# Substitutions in a nanobody designed against MIX23

Target, protein MIX23 from Mytilus: MAAPSGTGTNDVQSDYCNDFLQFNDILKQMRDIDDKIIYELNNTIPTKYFAKDLNIHDQCKSFYEQLDQSHRQRRSMISRCVTEASAHVNERKKEQQSDRDNVTLLKNLRKEQKKLHLVQQQVNIEEVIRDRTIKAYYERCRNAYKPPLDEPPVV

Starting nanobody, numbered sequentially along the chain: QVQLVESGGGLVQAGGSLRLSCAASGYTENIDIMGWFRQAPGKEREGVAAMYSMSGITLYADSVKGRFTISRDKGKNTVYLQMDSLKPEDTATYYCAAEERLRGGGQELHWGQGTQVTVSS

Co-folded model of the target and the binder:
């Protein structure tokens, strides 16, 4: 994952929140695991040979843990970028309020508002993707593995 | 036709390590799972570790968790089993296996020839 929840000095070099195209590409790559897991759930549960010895409980647990980790990382990434974009909009609003006739300041505000809007759309898209994935997971795994209570998908 | 070739078996002292390799060749597009089974004399063949081809998610038998690690190369045509902290009860013939999804549904399991692992006390 490109942006772990903990921040260090090297996180400045991978600031995808300032570039929506990079942000979107990274998020798309992180979402690939959902499609892979849905495919494998649909085609290997029931697996005939390996599941006999590597039981369905462990199989479902492993799938859930991978999904949960990815969903948490994507949520953190999107939430950080919404927070940063919101802060940029607020700063541009303060600047524009101090000089209301300045066309450059107004253009800067509109630019940041567009960035915020684009990142906020990813909150809704992510919710749809996670709901689809979790539904597919439970259709195959609900009777095999029950995830911990404090691990439900967020949003 | 999928062909599986194992290597890396041998004799090792308890507590030691071995790394098994399994090279897959032929038409591997429909292989959904690759992994390892083992069979000790007089016992049934049992699954040891497996890896899903698309996600890379790994599974392990309880008896080897924390000691064995399944992995693969970037080409995904070679699967490895790193066996650490080996015990005499790990002594067995180890087989690479690949589960193929068949056209029209169902699965078929392909086997390698096996490689002997012997752990002495």
């Amino acid at each position: 994952m490109a942006a772990p929840s903990g921040t260090g000095t090297n996180d400045v070099q991978s600031d995808y929140c300032n570039d929506f195209l990079q942000f979107n590409d990274i998020l798309k790559q992180m979402r690939d695991i959902d499609d892979k897991i849905i495919y494998e759930l649909n085609n290997t549960i029931p697996t005939k040979y390996f599941a006999k010895d590597l039981n369905i409980h462990d199989q479902c647990k492993s799938f859930y843990e991978q999904l949960d980790q990815s969903h948490r990382q994507r949520r953190s990434m999107i939430s950080r970028c919404v927070t940063e974009a919101s802060a940029h909009v607020n700063e541009r609003k303060k600047e524009q309020q101090s000089d209301r006739d300045n066309v450059t300041l107004l253009k800067n505000l509109r630019k940041e508002q567009k960035k915020l809007h684009l990142v906020q759309q990813q909150v809704n898209i992510e919710e749809v993707i996670r709901d689809r994935t979790i539904k597919a997971y439970y259709e195959r795994c609900r009777n095999a593995y029950k995830p911990p209570l404090d691990e439900p998908p967020v949003v | 036709q999928v062909q599986l070739v194992e290597s890396g078996g041998g004799l090792v002292q308890a507590g030691g390590s071995l790394r098994l390799s399994c090279a897959a060749s032929g038409y591997t597009e429909n292989i959904d799972i690759m992994g390892w089974f083992r069979q000790a004399p007089g016992k049934e063949r049992e699954g040891v570790a497996a890896m899903y081809s698309m996600s890379g998610i790994t599974l392990y038998a309880d008896s080897v968790k924390g000691r064995f690690t399944i992995s693969r190369d970037k080409g995904k045509n070679t699967v490895y089993l790193q066996m650490d902290s080996l015990k005499p009860e790990d002594t067995a013939t180890y087989y690479c296996a690949a589960e193929e999804r068949l056209r029209g549904g169902g699965q078929e399991l392909h086997w390698g020839q096996g490689t002997q692992v012997t752990v002495s006390s």

All structures and binding outcomes were computed, and none was measured experimentally.

## Round 1: S55Q

With S55Q in CDR2, predicted binding was weaker. Binder S55 had formed both a side-chain and a backbone hydrogen bond with target E40. The glutamine variant could not be placed reliably on the target, perhaps because its longer side chain did not fit that arrangement.

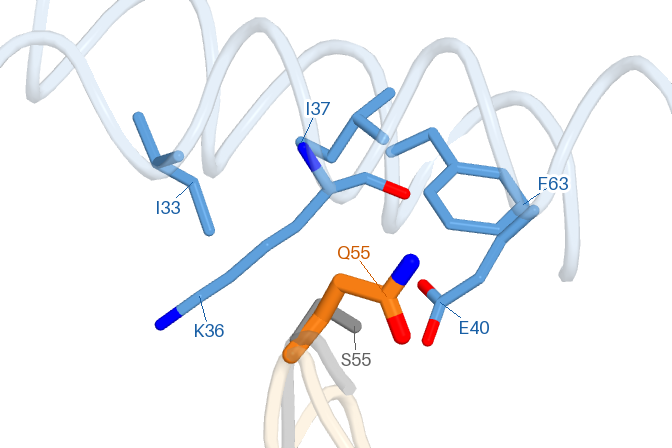
S55Q laid onto the parent pose near target K36, I37 and E40, with the old side chain gray, the new one orange and target residues blue. Throughout, dashed lines are the polar contacts of just the one model drawn; the description keeps to bonds found in a majority of the models.

## Round 2: S55V

The S55V variant was also predicted to bind worse, and its binding mode was uncertain. Valine is closer to serine in size but has no hydroxyl to offer target E40, suggesting that the hydrogen bond mattered.

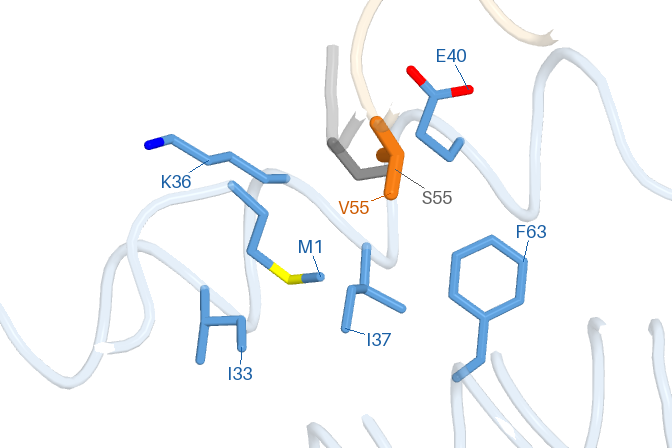
S55V with target I33, K36, I37, E40 and F63.

## Round 3: S55V/Q107L

Combining S55V with Q107L in CDR3 had a negative predicted effect. Binder Q107 had only grazed target N43, K48 and Y49, and the variant gave no dependable pose. Since valine alone had been unfavorable, the leucine's contribution remained unclear.

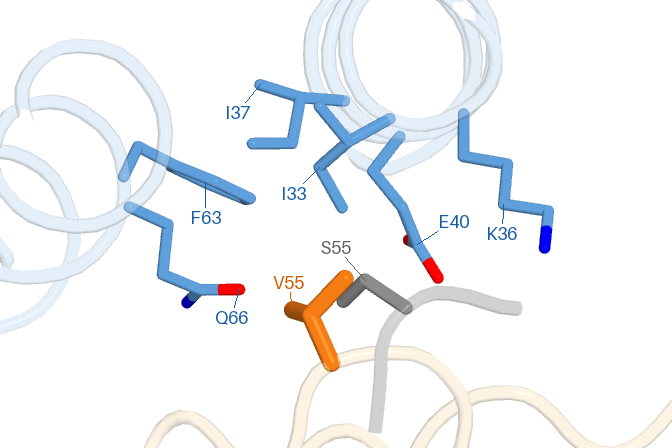
S55V with target I37, E40, F63 and Q66.

## Round 4: L109Q

L109Q in CDR3 left predicted binding about the same and was not kept. Glutamine lay against target Y49 as leucine had, so this contact apparently tolerated a polar side chain. Elsewhere, binder D32 lost its packing against target T44.

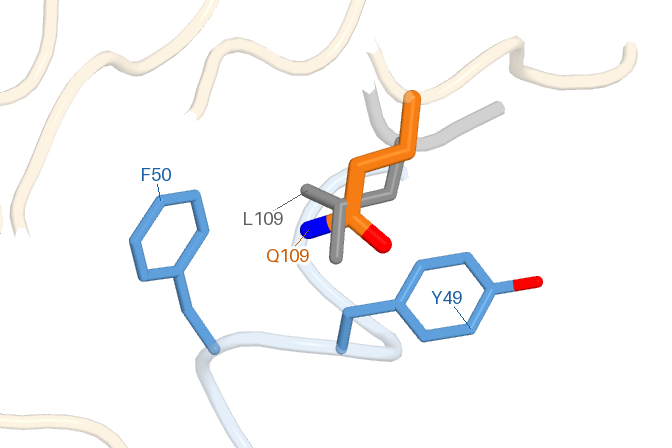
L109Q beside target Y49 and F50.

## Round 5: I33L/R101V

I33L in CDR1 with R101V in CDR3 made little predicted difference, and neither was retained. Leucine preserved the packing against target T47 and F50, while valine gave up arginine's hydrogen bond to target Y39. New contacts, including a backbone hydrogen bond between binder Q107 and target Y49, may have compensated.

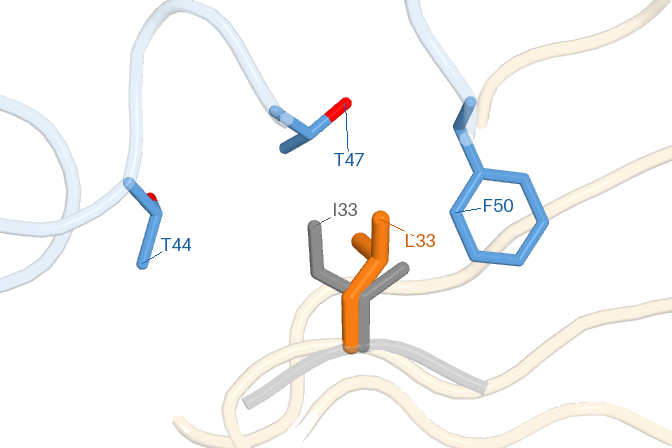
I33L with target T44, T47 and F50.

## Round 6: S55R/L109I

The modelled interface deteriorated with S55R/L109I. Isoleucine still rested on target Y49, but arginine only brushed target E40 and Q66, and both of serine's hydrogen bonds disappeared. Binder Y52 also lost its packing on target E40. The result fitted a preference for serine at binder position 55, although neither substitution was tested alone.

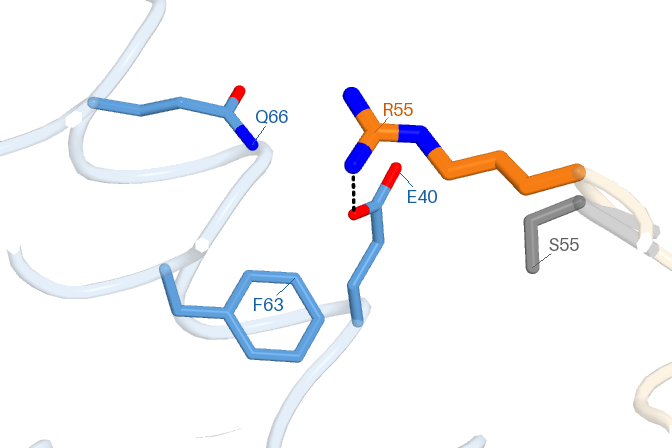
S55R near target E40, F63 and Q66, with the parent binder laid onto the new pose.

## Round 7: Y52Q/L109F

Predicted binding was far weaker with Y52Q/L109F. The ring of binder Y52, in CDR2, had packed against target E40, T44 and F63, whereas the variant had no reliable placement. Removing that broad surface was a plausible cause, but the bulkier residue at binder position 109 could also have contributed.

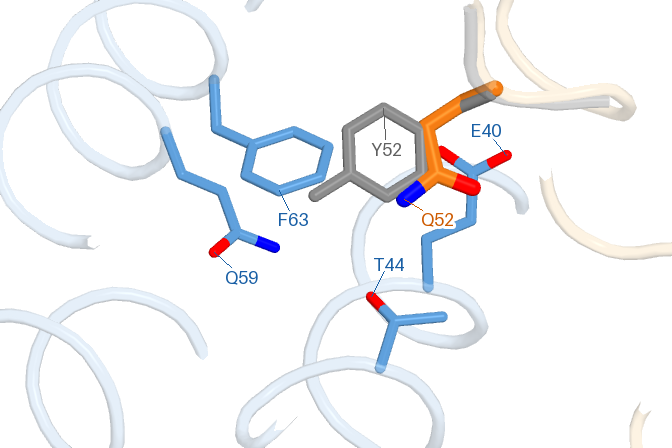
Y52Q laid onto the parent pose, with target E40, T44, Q59 and F63.

## Round 8: T58N

The predicted effect of T58N in CDR2 was roughly neutral. Threonine and asparagine each made only glancing contact with target S62, so there was probably little to gain or lose. The starting design remained the parent sequence.

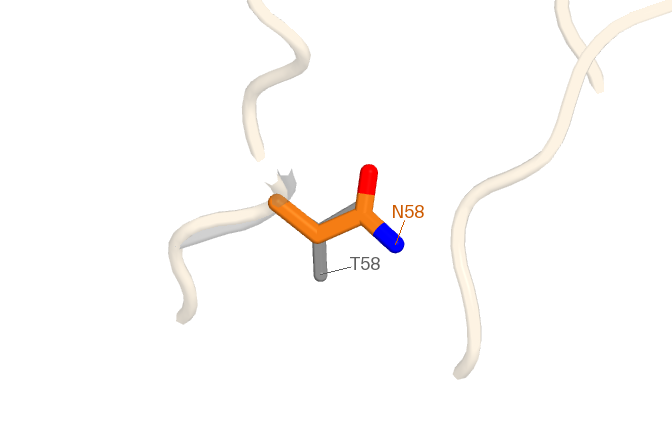
T58N, with no target residue close enough to be drawn.

## Round 9: M54L/L109M

M54L/L109M was predicted to bind better and became the parent sequence. In CDR2, leucine kept the packing against target K36 and Y39 and the backbone hydrogen bond to E40, though it no longer packed on E40. Binder M109 reached target F50 as well as Y49, while binder E99 lost its packing on F50. Flexible methionine may have suited the two aromatic rings, but the gain could not be assigned to either substitution.

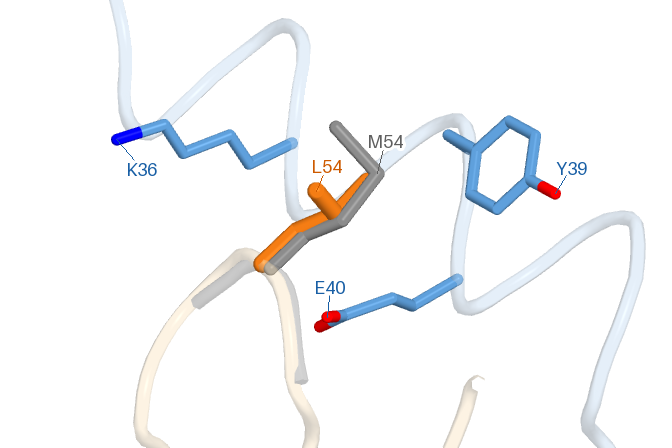
M54L beside target K36, Y39 and E40.

## Round 10: G35Y/A50Q

G35Y in CDR1 with A50Q in CDR2 had a strongly negative predicted effect. Binder A50 had packed against target F50, with binder G35 just within reach of the same residue. No convincing pose emerged once both were enlarged, suggesting that the small residues had left room for the target's ring.

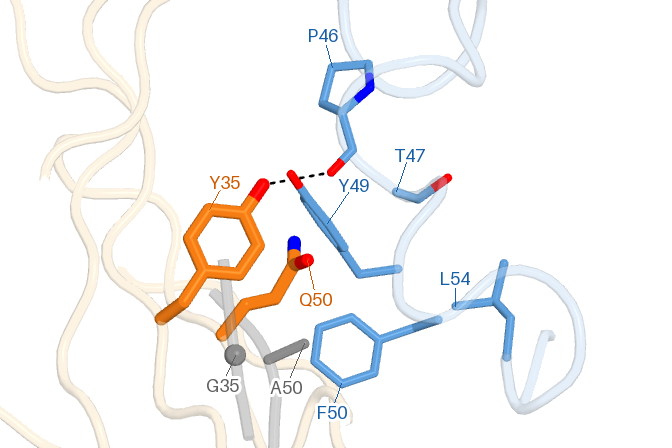
G35Y/A50Q with target P46, T47, Y49, F50 and L54.

## Round 11: D32L

Predicted binding was essentially unchanged by D32L in CDR1, which was not carried forward. Aspartate had packed on target T44. Leucine also reached target Y39 and N43, and binder R101 gained packing and a hydrogen bond with N43. The contacts did not explain why these additions brought no benefit.

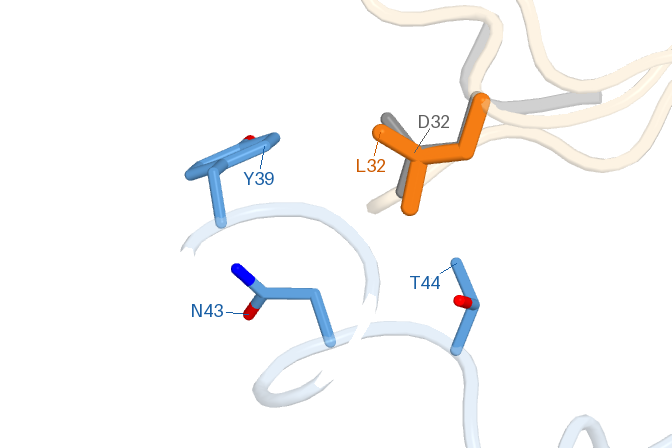
D32L with target Y39, N43 and T44.

## Round 12: Y52F

The modelled interface improved greatly with Y52F, which joined M54L/L109M in the parent sequence. Phenylalanine kept tyrosine's contacts with target E40, T44 and F63 and added I45, T47 and Q59. The two side chains differ only by a hydroxyl, which is costly to bury without a partner, so its removal probably let the ring settle more snugly.

Elsewhere, binder F37 gained packing on target D53, and binder T58 formed a backbone hydrogen bond with target S62. The improvement came despite the loss of salt bridges from binder E44 and K65 to target K52 and D58, respectively.

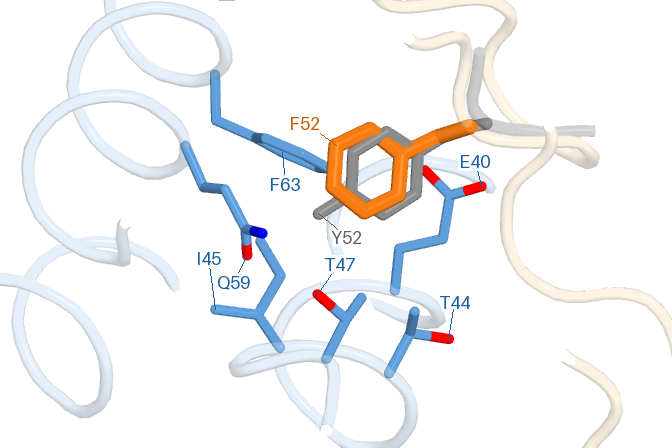
Y52F among target E40, T44, I45, T47, Q59 and F63.

## Round 13: G35Y/L59I

The G35Y/L59I variant was predicted to bind worse. The new tyrosine packed on target T47 and F50 and hydrogen-bonded to the T47 backbone. In CDR2, isoleucine kept leucine's contact with target L54 but traded D58 and Q59 for F50. The pose shifted, and binder I33 left target T47 and F50 for T44 and P46. The new contacts thus seemed to displace a more favorable arrangement.

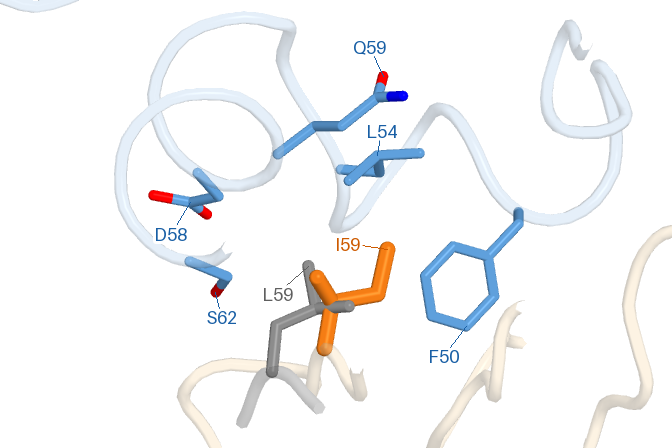
L59I with target F50, L54, D58, Q59 and S62.

## Round 14: L54G

L54G made predicted binding much weaker. In the parent, binder L54 had packed against target K36, Y39 and E40 and formed a backbone hydrogen bond with E40. Glycine held no lasting contact, and binder F52 lost its packing on target Q59. Removing the side chain probably both cost hydrophobic surface and loosened the loop.

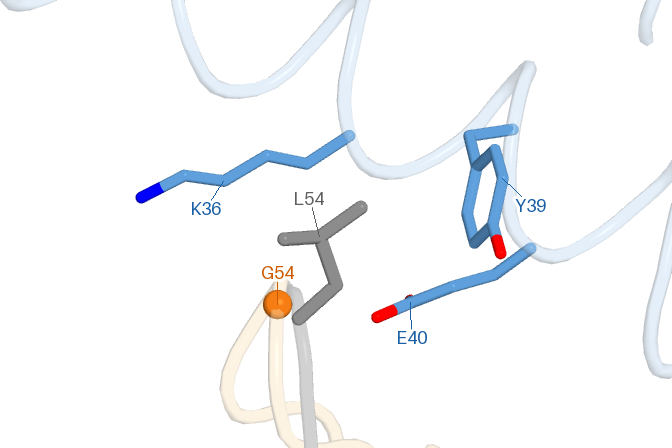
L54G beside target K36, Y39 and E40.

## Round 15: L54I

With L54I, predicted binding stayed about level, and the parent sequence kept leucine. Isoleucine reproduced the packing on target K36, Y39 and E40, along with the backbone hydrogen bond. Hydrophobic bulk appeared to matter more here than the position of the branch.

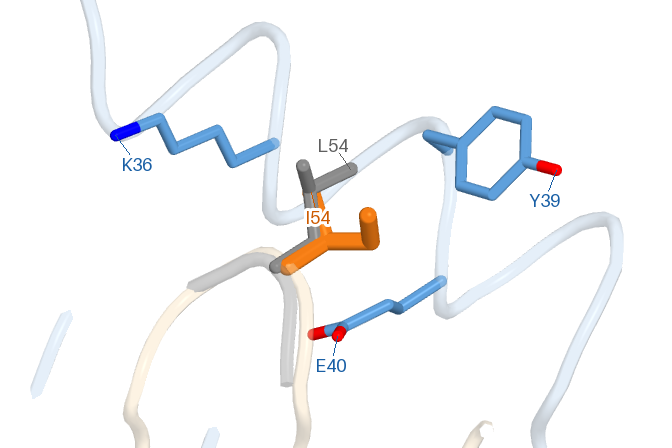
L54I beside target K36, Y39 and E40.

## Round 16: I33M/E99L

The modelled interface deteriorated sharply with I33M/E99L. Binder E99, in CDR3, had packed along target T47 to F50 and hydrogen-bonded to the backbone of K48, Y49 and F50. A carboxylate can accept bonds from successive backbone NH groups, which leucine cannot, and only packing on Y49 survived. This loss probably mattered, although methionine at binder position 33 also changed contacts, exchanging target T47 for T44.

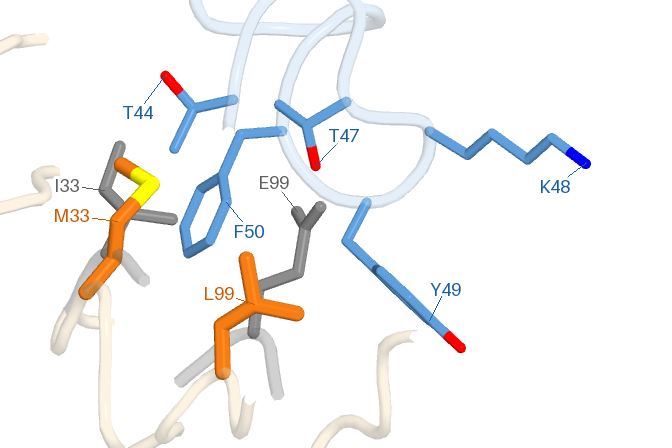
I33M/E99L with target T44, T47, K48, Y49 and F50.

## Round 17: G35A

The predicted effect of G35A was negative. Alanine packed against target F50, which glycine had scarcely reached, but binder D32, I33 and F37 lost their packing on target T44, T47 and D53, respectively. Although other contacts formed, even one methyl group seemed to disturb the fit, consistent with both variants that carried tyrosine here.

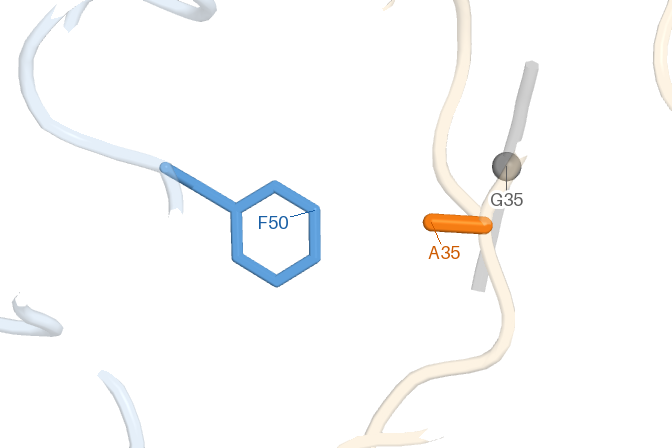
G35A next to target F50.

## Round 18: F52L/E99K

F52L/E99K was predicted to bind far worse. Leucine retained only target E40 and F63 from the ring's contacts. Lysine packed on target T47 but lost glutamate's hydrogen bonds to the target backbone, as expected when a donor replaces an acceptor. Either substitution, or both, could have caused the decline.

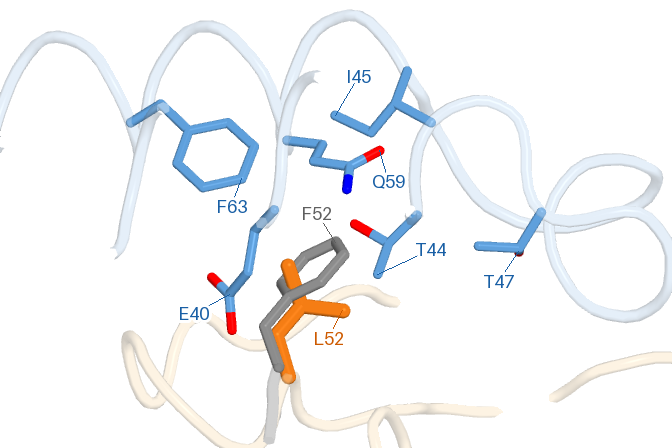
F52L among target E40, T44, I45, T47, Q59 and F63.

## The final design: Y52F/M54L/L109M

The best design carried Y52F/M54L/L109M. It had a confidently modelled interface and was predicted to bind far better than the starting nanobody.

Final sequence: QVQLVESGGGLVQAGGSLRLSCAASGYTENIDIMGWFRQAPGKEREGVAAMFSLSGITLYADSVKGRFTISRDKGKNTVYLQMDSLKPEDTATYYCAAEERLRGGGQEMHWGQGTQVTVSS

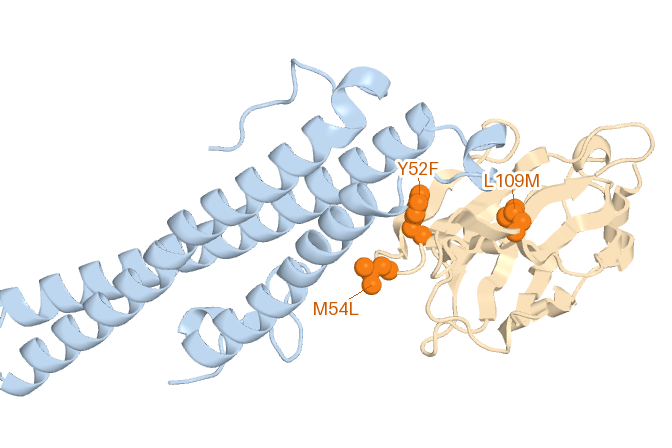
The final complex, with the target pale blue, the binder pale orange and the Y52F/M54L/L109M side chains as orange spheres.

## What the predictions favored against MIX23

Against the target's helices, the predictions favored a largely hydrophobic CDR2. Phenylalanine at binder position 52 gave the clearest gain. Position 54 suited a sizeable nonpolar residue such as leucine or isoleucine, and position 55 suited serine, hydrogen-bonded to target E40. Binder I57 and L59 supplied further packing, though neither was varied alone.

Around target T47 to F50, the favored binder had glutamate at position 99 to bond with the backbone and glycine at 35, apparently to leave room for target F50. Binder I33, F37, A50 and M109 packed around that ring.

The models argued against enlarging binder G35, replacing S55 or removing the side chain at position 54. Losing the aromatic ring at 52 or the carboxylate at 99 also looked costly, although that evidence came only from paired substitutions. Extra contacts alone did not ensure stronger predicted binding, particularly when they displaced existing packing around target F50.